# A nanobody against Pseudomonas BamE

The target is a Pseudomonas protein containing a domain of the outer membrane protein assembly factor BamE. The binder is a nanobody, numbered sequentially along its chain rather than by an antibody scheme. Every structure and outcome here is computed, and none rests on a binding measurement.

Target sequence: MYKKTLAVVALAAVAAGCSSVKENVDTAKDRIEYREQPLVRDVKTGMTKEQVLQIGGTPSTQYTRKVKPGSCNNYVLNRDGKEQVFSVGFDSAGRVDSKGFETCESADHY

Starting nanobody: QVQLQESGGGLVQAGGSLRLSCAASGSISSIELMDWDRQAPGKQRELVATILSNGIAFYADSVKGRFTISRDNAKNTVYLQMNSLKPEDTAVYYCNAEEQRGRIFVLDYWGQGTQVTVSS

Predicted complex (target, then binder):
Amino acid sequence: MYKKTLAVVALAAVAAGCSSVKENVDTAKDRIEYREQPLVRDVKTGMTKEQVLQIGGTPSTQYTRKVKPGSCNNYVLNRDGKEQVFSVGFDSAGRVDSKGFETCESADHY
Amino acid sequence: QVQLQESGGGLVQAGGSLRLSCAASGSISSIELMDWDRQAPGKQRELVATILSNGIAFYADSVKGRFTISRDNAKNTVYLQMNSLKPEDTAVYYCNAEEQRGRIFVLDYWGQGTQVTVSS
Repeated sequence: MYKKTLAVVALAAVAAGCSSVKENVDTAKDRIEYREQPLVRDVKTGMTKEQVLQIGGTPSTQYTRKVKPGSCNNYVLNRDGKEQVFSVGFDSAGRVDSKGFETCESADHY
Repeated sequence: QVQLQESGGGLVQAGGSLRLSCAASGSISSIELMDWDRQAPGKQRELVATILSNGIAFYADSVKGRFTISRDNAKNTVYLQMNSLKPEDTAVYYCNAEEQRGRIFVLDYWGQGTQVTVSS
């Protein structure tokens, strides 16, 4: 009988498909919420590390990529006391190849 | 590669409406997030609306309730319906597309912009 409360497990299995939609919805919300943050607003593909430093200042940590080539900066954005992880990735030539609402470690995959 | 071209801008009186269009040269059905941004003279560019491939949309507070973003993937077009326009909405409006992997954006495409001028 207590295995019938496995409805929670069934909900977890359904969540796998819903997590893709939820992830995209959350990403869109974060883009709007953090839209005025310089790193979110101004960082573009192809920028140099020096340009990114001018936009966002010193990163929280710097990460040497292990799966993809290059490096990545971790940042913590703050808006009204809320903290949000953000990262900016760089290719082997030191040019921005990505940015987003994940840690460098989580984003280091093809 | 996607190329974007905005149209539909112009001069309109306060309280009026405009509908912007963004035509894409390639299919946008694989692009998860499409945006409208604007930049007024002397101001920073700001994101005003974003839309997912499934049609779910989010808005900056300054335009919420007045602007509606929509997309027609079959026509490779994104729209911005702007109602109850104010002089503060005067800006160049840009369409852009974001290629992403999860929560990470790897490429962005921008249009050339279309001018919207709202007179008092």

The site has two main parts. A target helix running from Glu23 to Ile32 faces all three of the nanobody's CDR loops and some of its framework. A target strand and the loop after it, Ser98 to Glu102, lie against CDR3. All mutations are in the nanobody, and each mutant is compared with the parent, meaning the best design so far.

1. Q: What does p.Ile104Met do in CDR3? A: Predicted affinity is much higher, and this mutant becomes the parent. Isoleucine packs against target Ser98, Lys99, Gly100, Glu102 and Ala107. Methionine keeps all of these and also reaches target Ser87, while the binder's Arg103 gains a hydrogen bond to the backbone of target Asp26. A longer, unbranched side chain probably fits this surface more closely.

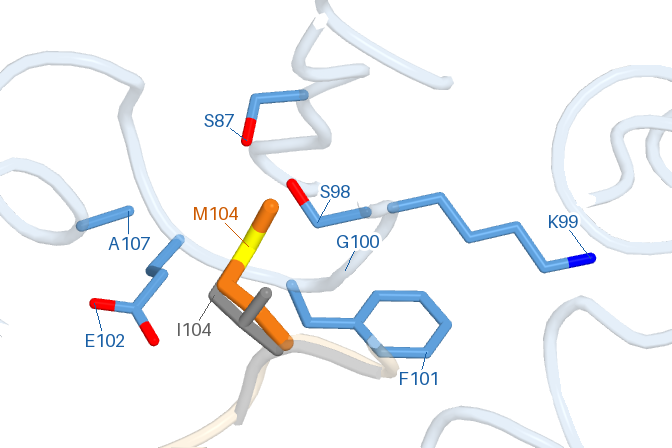
Close-up of p.Ile104Met with target Ser87, Ser98 to Glu102 and Ala107, showing the old side chain in gray, the new one in orange and target residues in blue. Dashes in these pictures mark polar contacts in a single prediction; the description keeps to bonds found in a majority of the models.

2. Q: How does p.Leu107Ala, further along CDR3, compare? A: It is level with the parent by the score and is not kept. Leucine and alanine both merely graze target Thr45, so shortening the side chain seems to give up little.

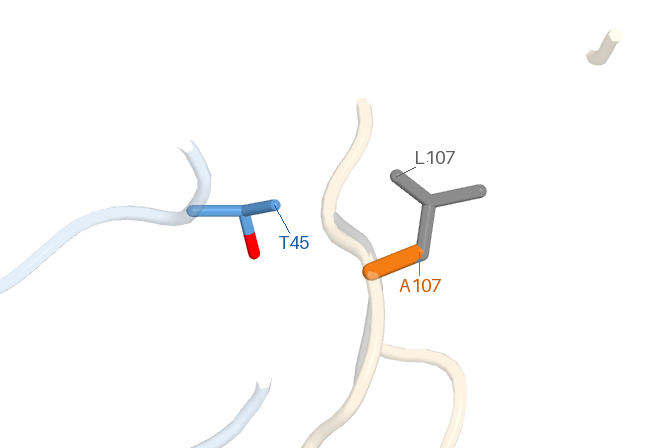
Position 107 with p.Leu107Ala, beside target Thr45.

3. Q: What follows from p.Leu52Phe + p.Arg103Thr, in CDR2 and CDR3? A: Predicted affinity is far lower, so the parent stays. Arg103 ties the two parts of the site together, with a salt bridge to target Asp30 and hydrogen bonds to target Asp26, Thr27, Phe101 and Glu102. Threonine bonds only to Glu102. The pose shifts: Phe52 lies on target Arg31 and Ile32, whereas leucine lies on Asn24 and Val25, and the binder's Asp35 loses its salt bridge to Arg31. Either mutation could contribute.

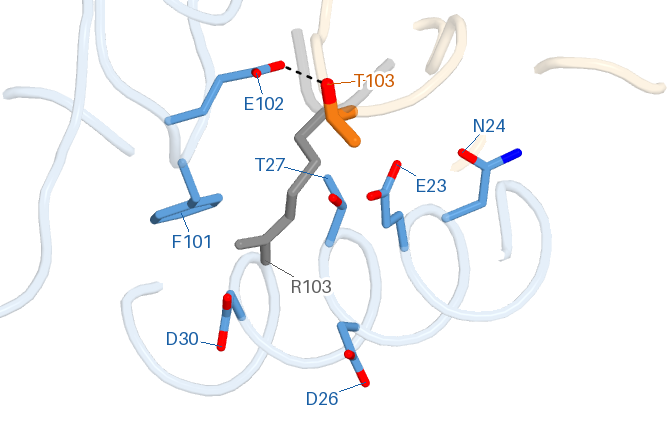
The p.Arg103Thr mutation among target Glu23, Asp26, Thr27, Asp30, Phe101 and Glu102.

4. Q: How does p.Leu52Tyr + p.Phe105Leu fare? A: The mutant is markedly inferior by the score and is dropped. Tyr52 hydrogen-bonds to the backbone of target Asn24 and touches Ala28, but leaves Val25. In CDR3, Leu105 retains target Arg31 and the backbone bond to Lys99 while losing Thr27 and Phe101. The binder's Glu32, Thr50 and Phe58 also lose some packing on the helix. A ring at 52 may disturb that face, though the two mutations cannot be separated.

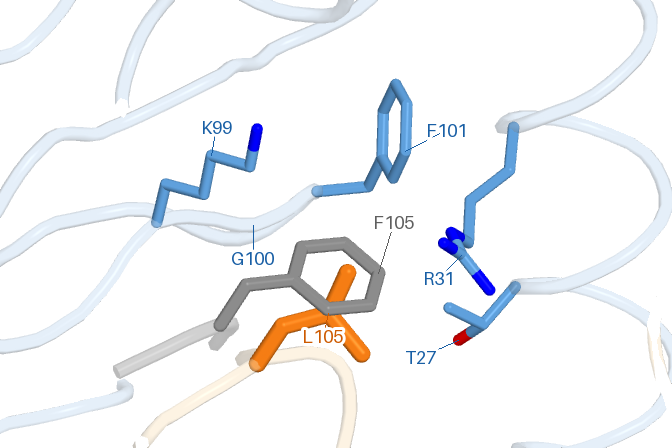
The p.Phe105Leu mutation with target Thr27, Arg31 and Lys99 to Phe101.

5. Q: Does p.Tyr59Phe in CDR2 change anything? A: Predicted affinity is essentially unchanged, and tyrosine stays. Either ring only brushes target Ile32, which suggests that the hydroxyl matters little. The binder's Arg45 loses a hydrogen bond to the backbone of target Arg41 without evident cost.

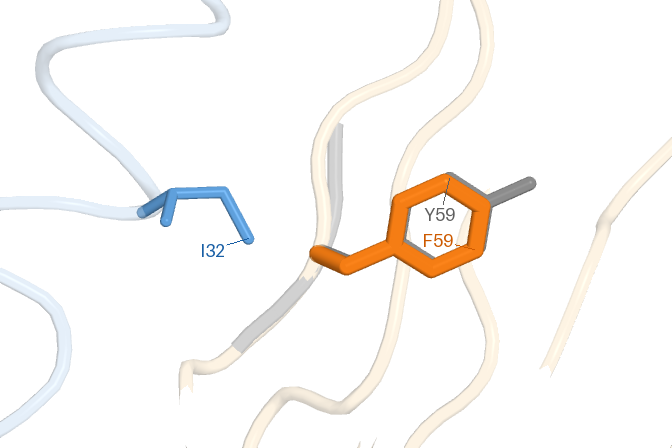
A view of p.Tyr59Phe near target Ile32.

6. Q: What is the effect of p.Glu98Ile + p.Glu99Val in CDR3? A: Predicted affinity is higher, and both mutations enter the parent. Glu98 forms a salt bridge with target Arg31, which isoleucine hardly contacts, and position 99 has no lasting target contact before or after. Elsewhere, the binder's Arg101 bonds to the backbone of target His109, though it also nears the like-charged Lys68, and the backbone of Met104 bonds to target Glu102. Replacing two acids with β-branched residues may settle the loop, but the contacts do not clearly explain the gain or assign it to either mutation.

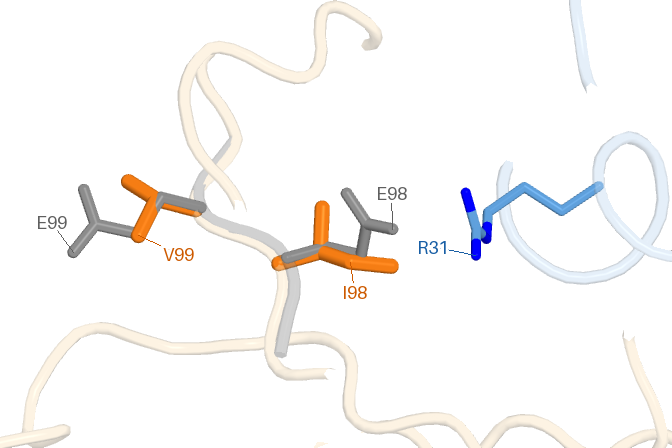
The pair p.Glu98Ile + p.Glu99Val with target Arg31.

7. Q: What happens with p.Arg103His alone? A: By the score it is greatly inferior, and arginine is retained. Histidine still touches target Glu23 and Glu102, but the salt bridge to Asp30 and the bonds to Asp26, Thr27 and Phe101 disappear. Neighbouring CDR3 residues lose contacts too. Shorter and mostly uncharged, histidine apparently cannot span the site as arginine does, and this single mutation shows that the position matters in its own right.

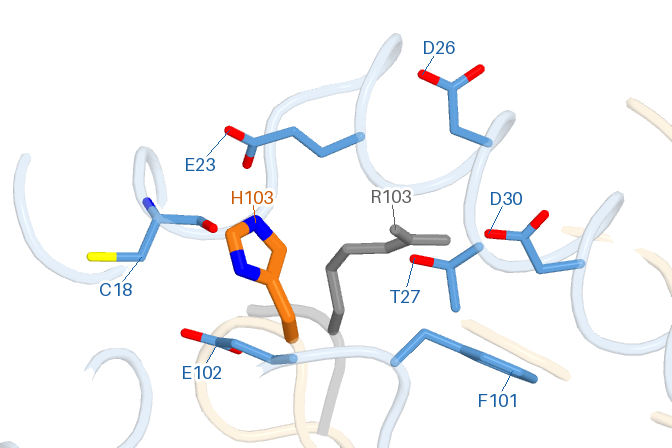
Close-up of p.Arg103His with target Glu23, Asp26, Thr27, Asp30, Phe101 and Glu102.

8. Q: How does p.Glu32Trp + p.Arg103Met, in CDR1 and CDR3, perform? A: Its predicted affinity is much lower, and neither mutation is kept. Trp32 packs on target Asn24 without glutamate's hydrogen bond. Met103 touches target Glu23 and keeps its packing and backbone bond with Glu102, but loses the rest of arginine's network. A long side chain without the charged, hydrogen-bonding tip is probably insufficient, although tryptophan may share the blame.

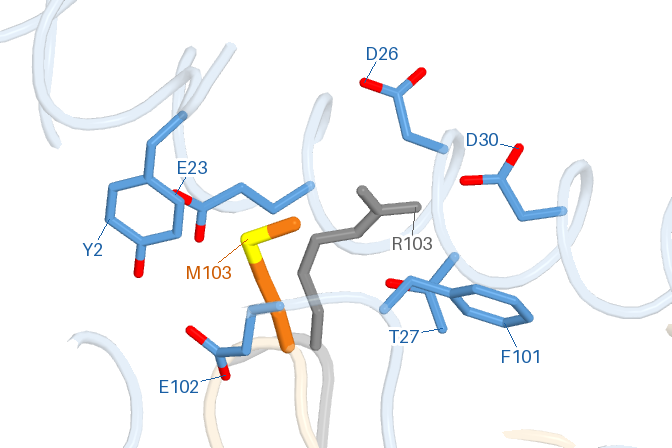
The p.Arg103Met mutation amid target Glu23, Asp26, Thr27, Asp30, Phe101 and Glu102.

9. Q: What comes of p.Arg101Ile + p.Arg103Ile? A: The mutant is far inferior by the score, leaving the parent in place. In the parent, Arg101 packs on target His109 and Tyr110 and bonds to their backbones, while Arg103 bridges helix and loop. The mutant yields no reliable binding pose, so its contacts cannot be read. Losing Arg103 could be enough, as mutant 7 suggests, and the part played by position 101 remains unknown.

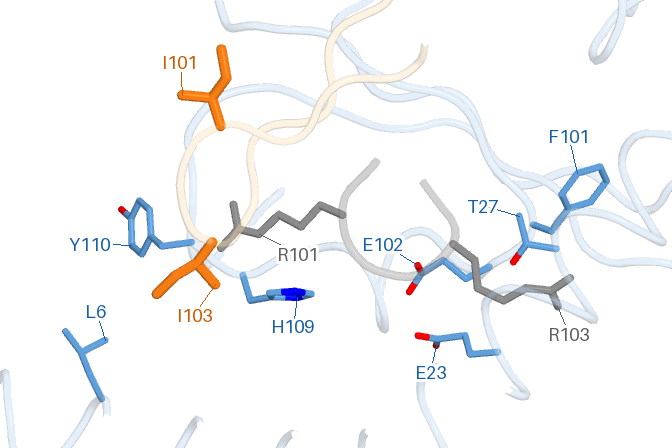
The p.Arg101Ile + p.Arg103Ile mutant laid onto the parent's pose, with target Glu23, Thr27, Phe101, Glu102, His109 and Tyr110.

10. Q: Where does p.Phe105Ile stand? A: It scores about the same as the parent, which remains unchanged. Isoleucine gives up the ring's packing on target Thr27, Gly100 and Phe101, yet holds Arg31, Lys99 and the backbone-to-backbone bond with Lys99. The ring therefore seems dispensable. This casts more suspicion on Tyr52 in mutant 4, although leucine and isoleucine need not behave alike at 105.

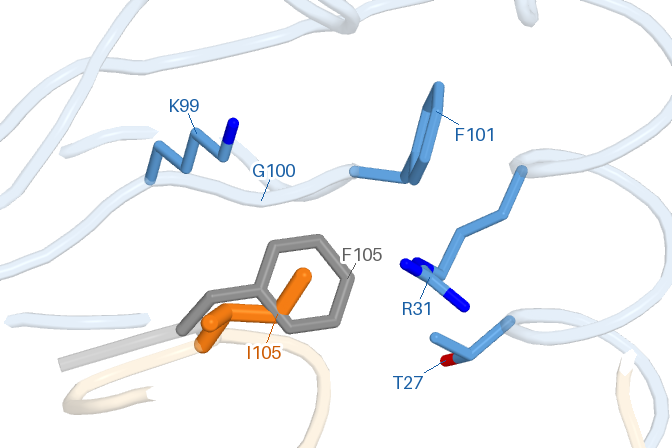
Position 105 with p.Phe105Ile, beside target Thr27, Arg31 and Lys99 to Phe101.

11. Q: What about p.Gln100Leu in CDR3? A: Predicted affinity barely moves, and the mutant is set aside. Glutamine's hydrogen bond to target Asn24 gives way to leucine packing on Thr27. The binder's Asp108 gains a bond to target Thr45, while Met104 loses its backbone bond to target Glu102. The gains and losses appear to cancel.

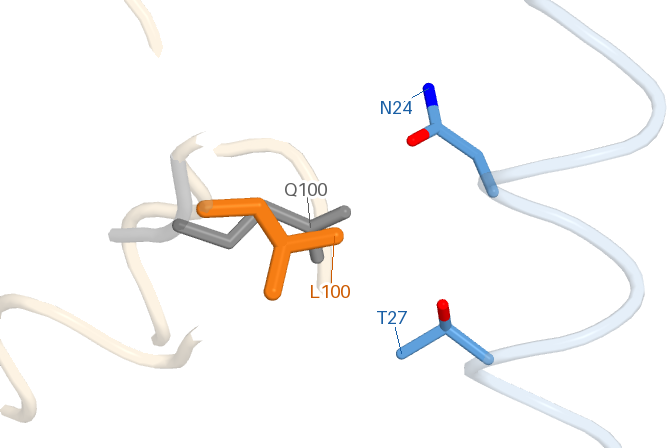
A view of p.Gln100Leu with target Asn24 and Thr27.

12. Q: What results from combining them as p.Gln100Leu + p.Phe105Ile? A: The pair is superior by the score and becomes the parent. Leu100 now packs on both target Asn24 and Thr27 in place of glutamine's hydrogen bond. Ile105 again leaves Thr27 and holds Arg31 and Lys99. Perhaps removing the ring lets leucine settle against the helix. Some contacts of the binder's Arg101 and Met104 are lost, so the explanation is tentative, but two individually neutral mutations do help together.

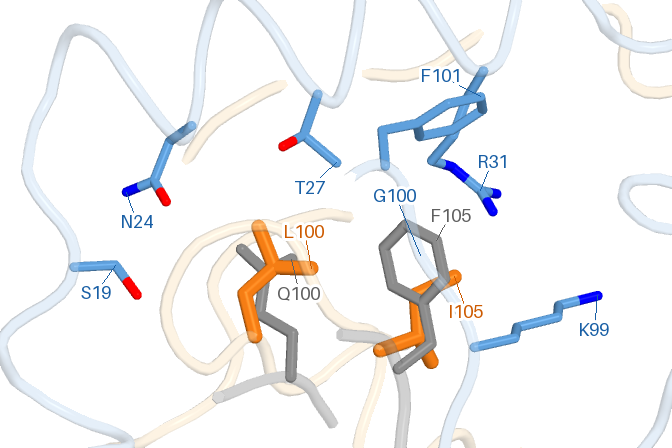
The pair p.Gln100Leu + p.Phe105Ile with target Asn24, Thr27, Arg31 and Lys99 to Phe101.

13. Q: How does p.Ile56Leu in CDR2 compare? A: No real change in affinity is predicted, so isoleucine stays. Leucine packs on target Val25, which isoleucine only skims. That added hydrophobic contact is apparently too minor to register.

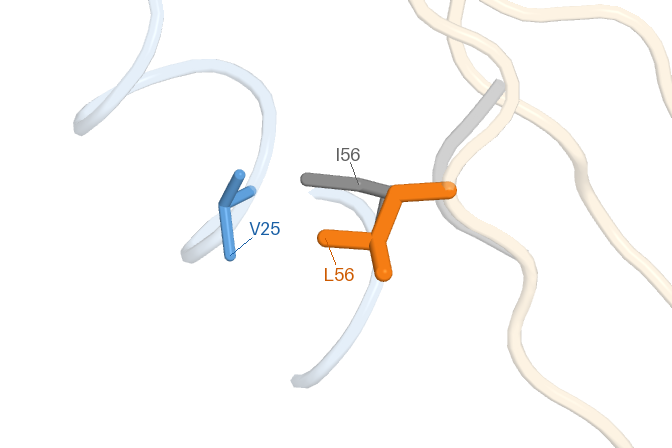
The p.Ile56Leu mutation next to target Val25.

14. Q: What does p.Leu100Thr do? A: It ties with the parent by the score and is not adopted. Threonine exchanges packing on target Asn24 and Thr27 for hydrogen bonds to Ser19 and Asn24. The binder gains polar contacts elsewhere, including a salt bridge from its Glu46 to target Arg35, but Arg103 loses bonds to target Asp26, Thr27 and Phe101. Polar and nonpolar side chains both seem workable at 100.

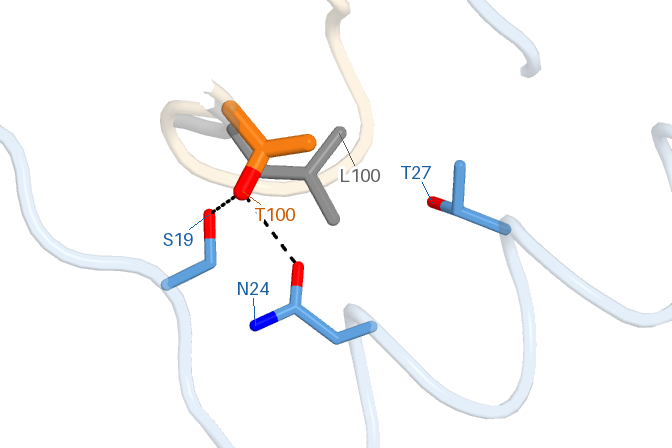
Close-up of p.Leu100Thr with target Ser19, Asn24 and Thr27.

15. Q: What is the outcome of p.Glu32Met in CDR1? A: Predicted affinity is about equal, and the parent keeps glutamate. Methionine loses the hydrogen bond to target Asn24 but packs on it and on Gly17. The binder's Leu33 and Gly102 pick up contacts with target Ala28 and Cys18, respectively. The glutamate's bond thus looks replaceable, so its loss alone is unlikely to explain mutant 8.

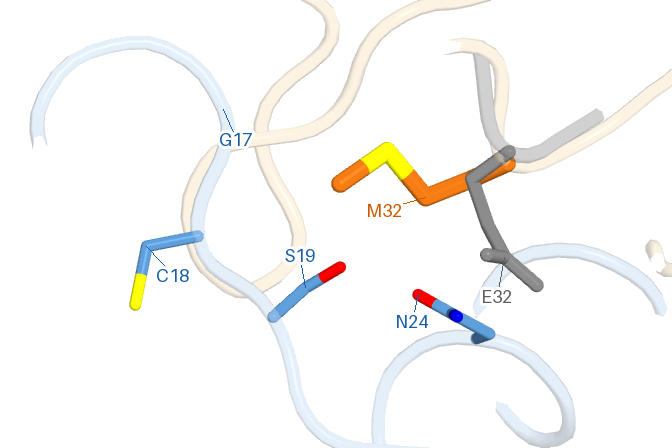
The p.Glu32Met mutation with target Gly17 to Ser19 and Asn24.

16. Q: How does p.Phe58Leu in CDR2 fare? A: The score puts it on a par with the parent, and it is not carried forward. Phenylalanine covers target Val25, Ala28, Lys29 and Ile32, whereas leucine meets only Lys29. The binder's Thr50 also leaves target Ala28. The contacts do not explain why this loss of packing costs so little.

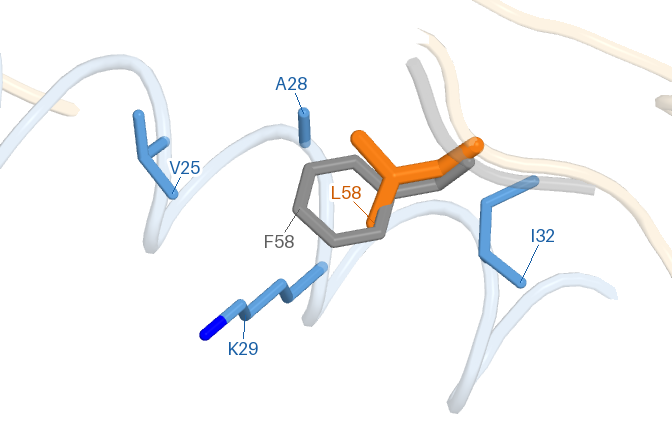
Position 58 with p.Phe58Leu, facing target Val25, Ala28, Lys29 and Ile32.

17. Q: What follows from p.Thr50Ser + p.Ile98Asn, in CDR2 and CDR3? A: Predicted affinity holds roughly steady, and the parent stays. Serine lacks threonine's methyl group and gives up its packing on target Ala28 and Ile32. Asn98, like isoleucine, scarcely meets target Arg31. The binder's Leu52 now reaches target Ala28 and its Asn96 bonds to Arg31, perhaps offsetting the lost packing and Arg103's lost bonds to target Asp26 and Thr27.

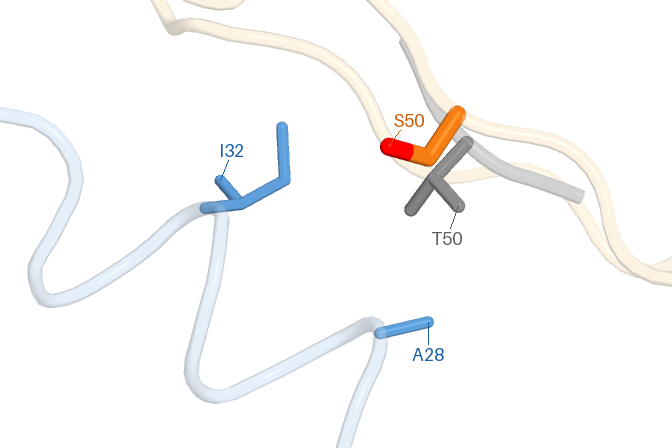
A view of p.Thr50Ser with target Ala28 and Ile32.

The best design is mutant 12, which carries p.Glu98Ile + p.Glu99Val + p.Gln100Leu + p.Ile104Met + p.Phe105Ile, all in CDR3. Its predicted affinity is far higher than that of the starting nanobody, and its interface is modelled with confidence.

Final nanobody: QVQLQESGGGLVQAGGSLRLSCAASGSISSIELMDWDRQAPGKQRELVATILSNGIAFYADSVKGRFTISRDNAKNTVYLQMNSLKPEDTAVYYCNAIVLRGRMIVLDYWGQGTQVTVSS

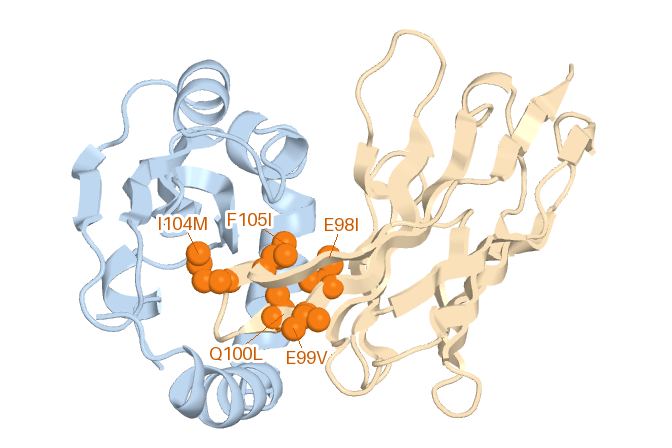
The whole final complex, with the target in pale blue, the nanobody in pale orange and the side chains that differ from the start as orange spheres.

Against this target, the predictions favor a CDR3 that links the helix to the neighbouring strand and loop. Binder position 103 wants arginine, which pairs with target Asp30 and reaches across to Phe101 and Glu102. Position 104 prefers methionine to isoleucine over target Ser87 and Ser98 to Glu102. Position 105 suits a hydrophobic side chain against target Arg31, with its backbone bonded to Lys99. Isoleucine there does best alongside leucine or threonine at 100. Uncharged residues at 98 and 99 are favored over the pair of glutamates, even at the cost of a salt bridge.

Along the helix, the modelled interface also rests on the binder's Asp35, paired with target Arg31, and on packing by its Leu47, Thr50, Leu52 and Phe58. Binder positions 32, 50, 56, 58, 59 and 107 each accept a substitution with little predicted effect. The predictions argue most strongly against replacing Arg103. They also counsel caution with aromatic rings at 52, though these appear only in company with other mutations.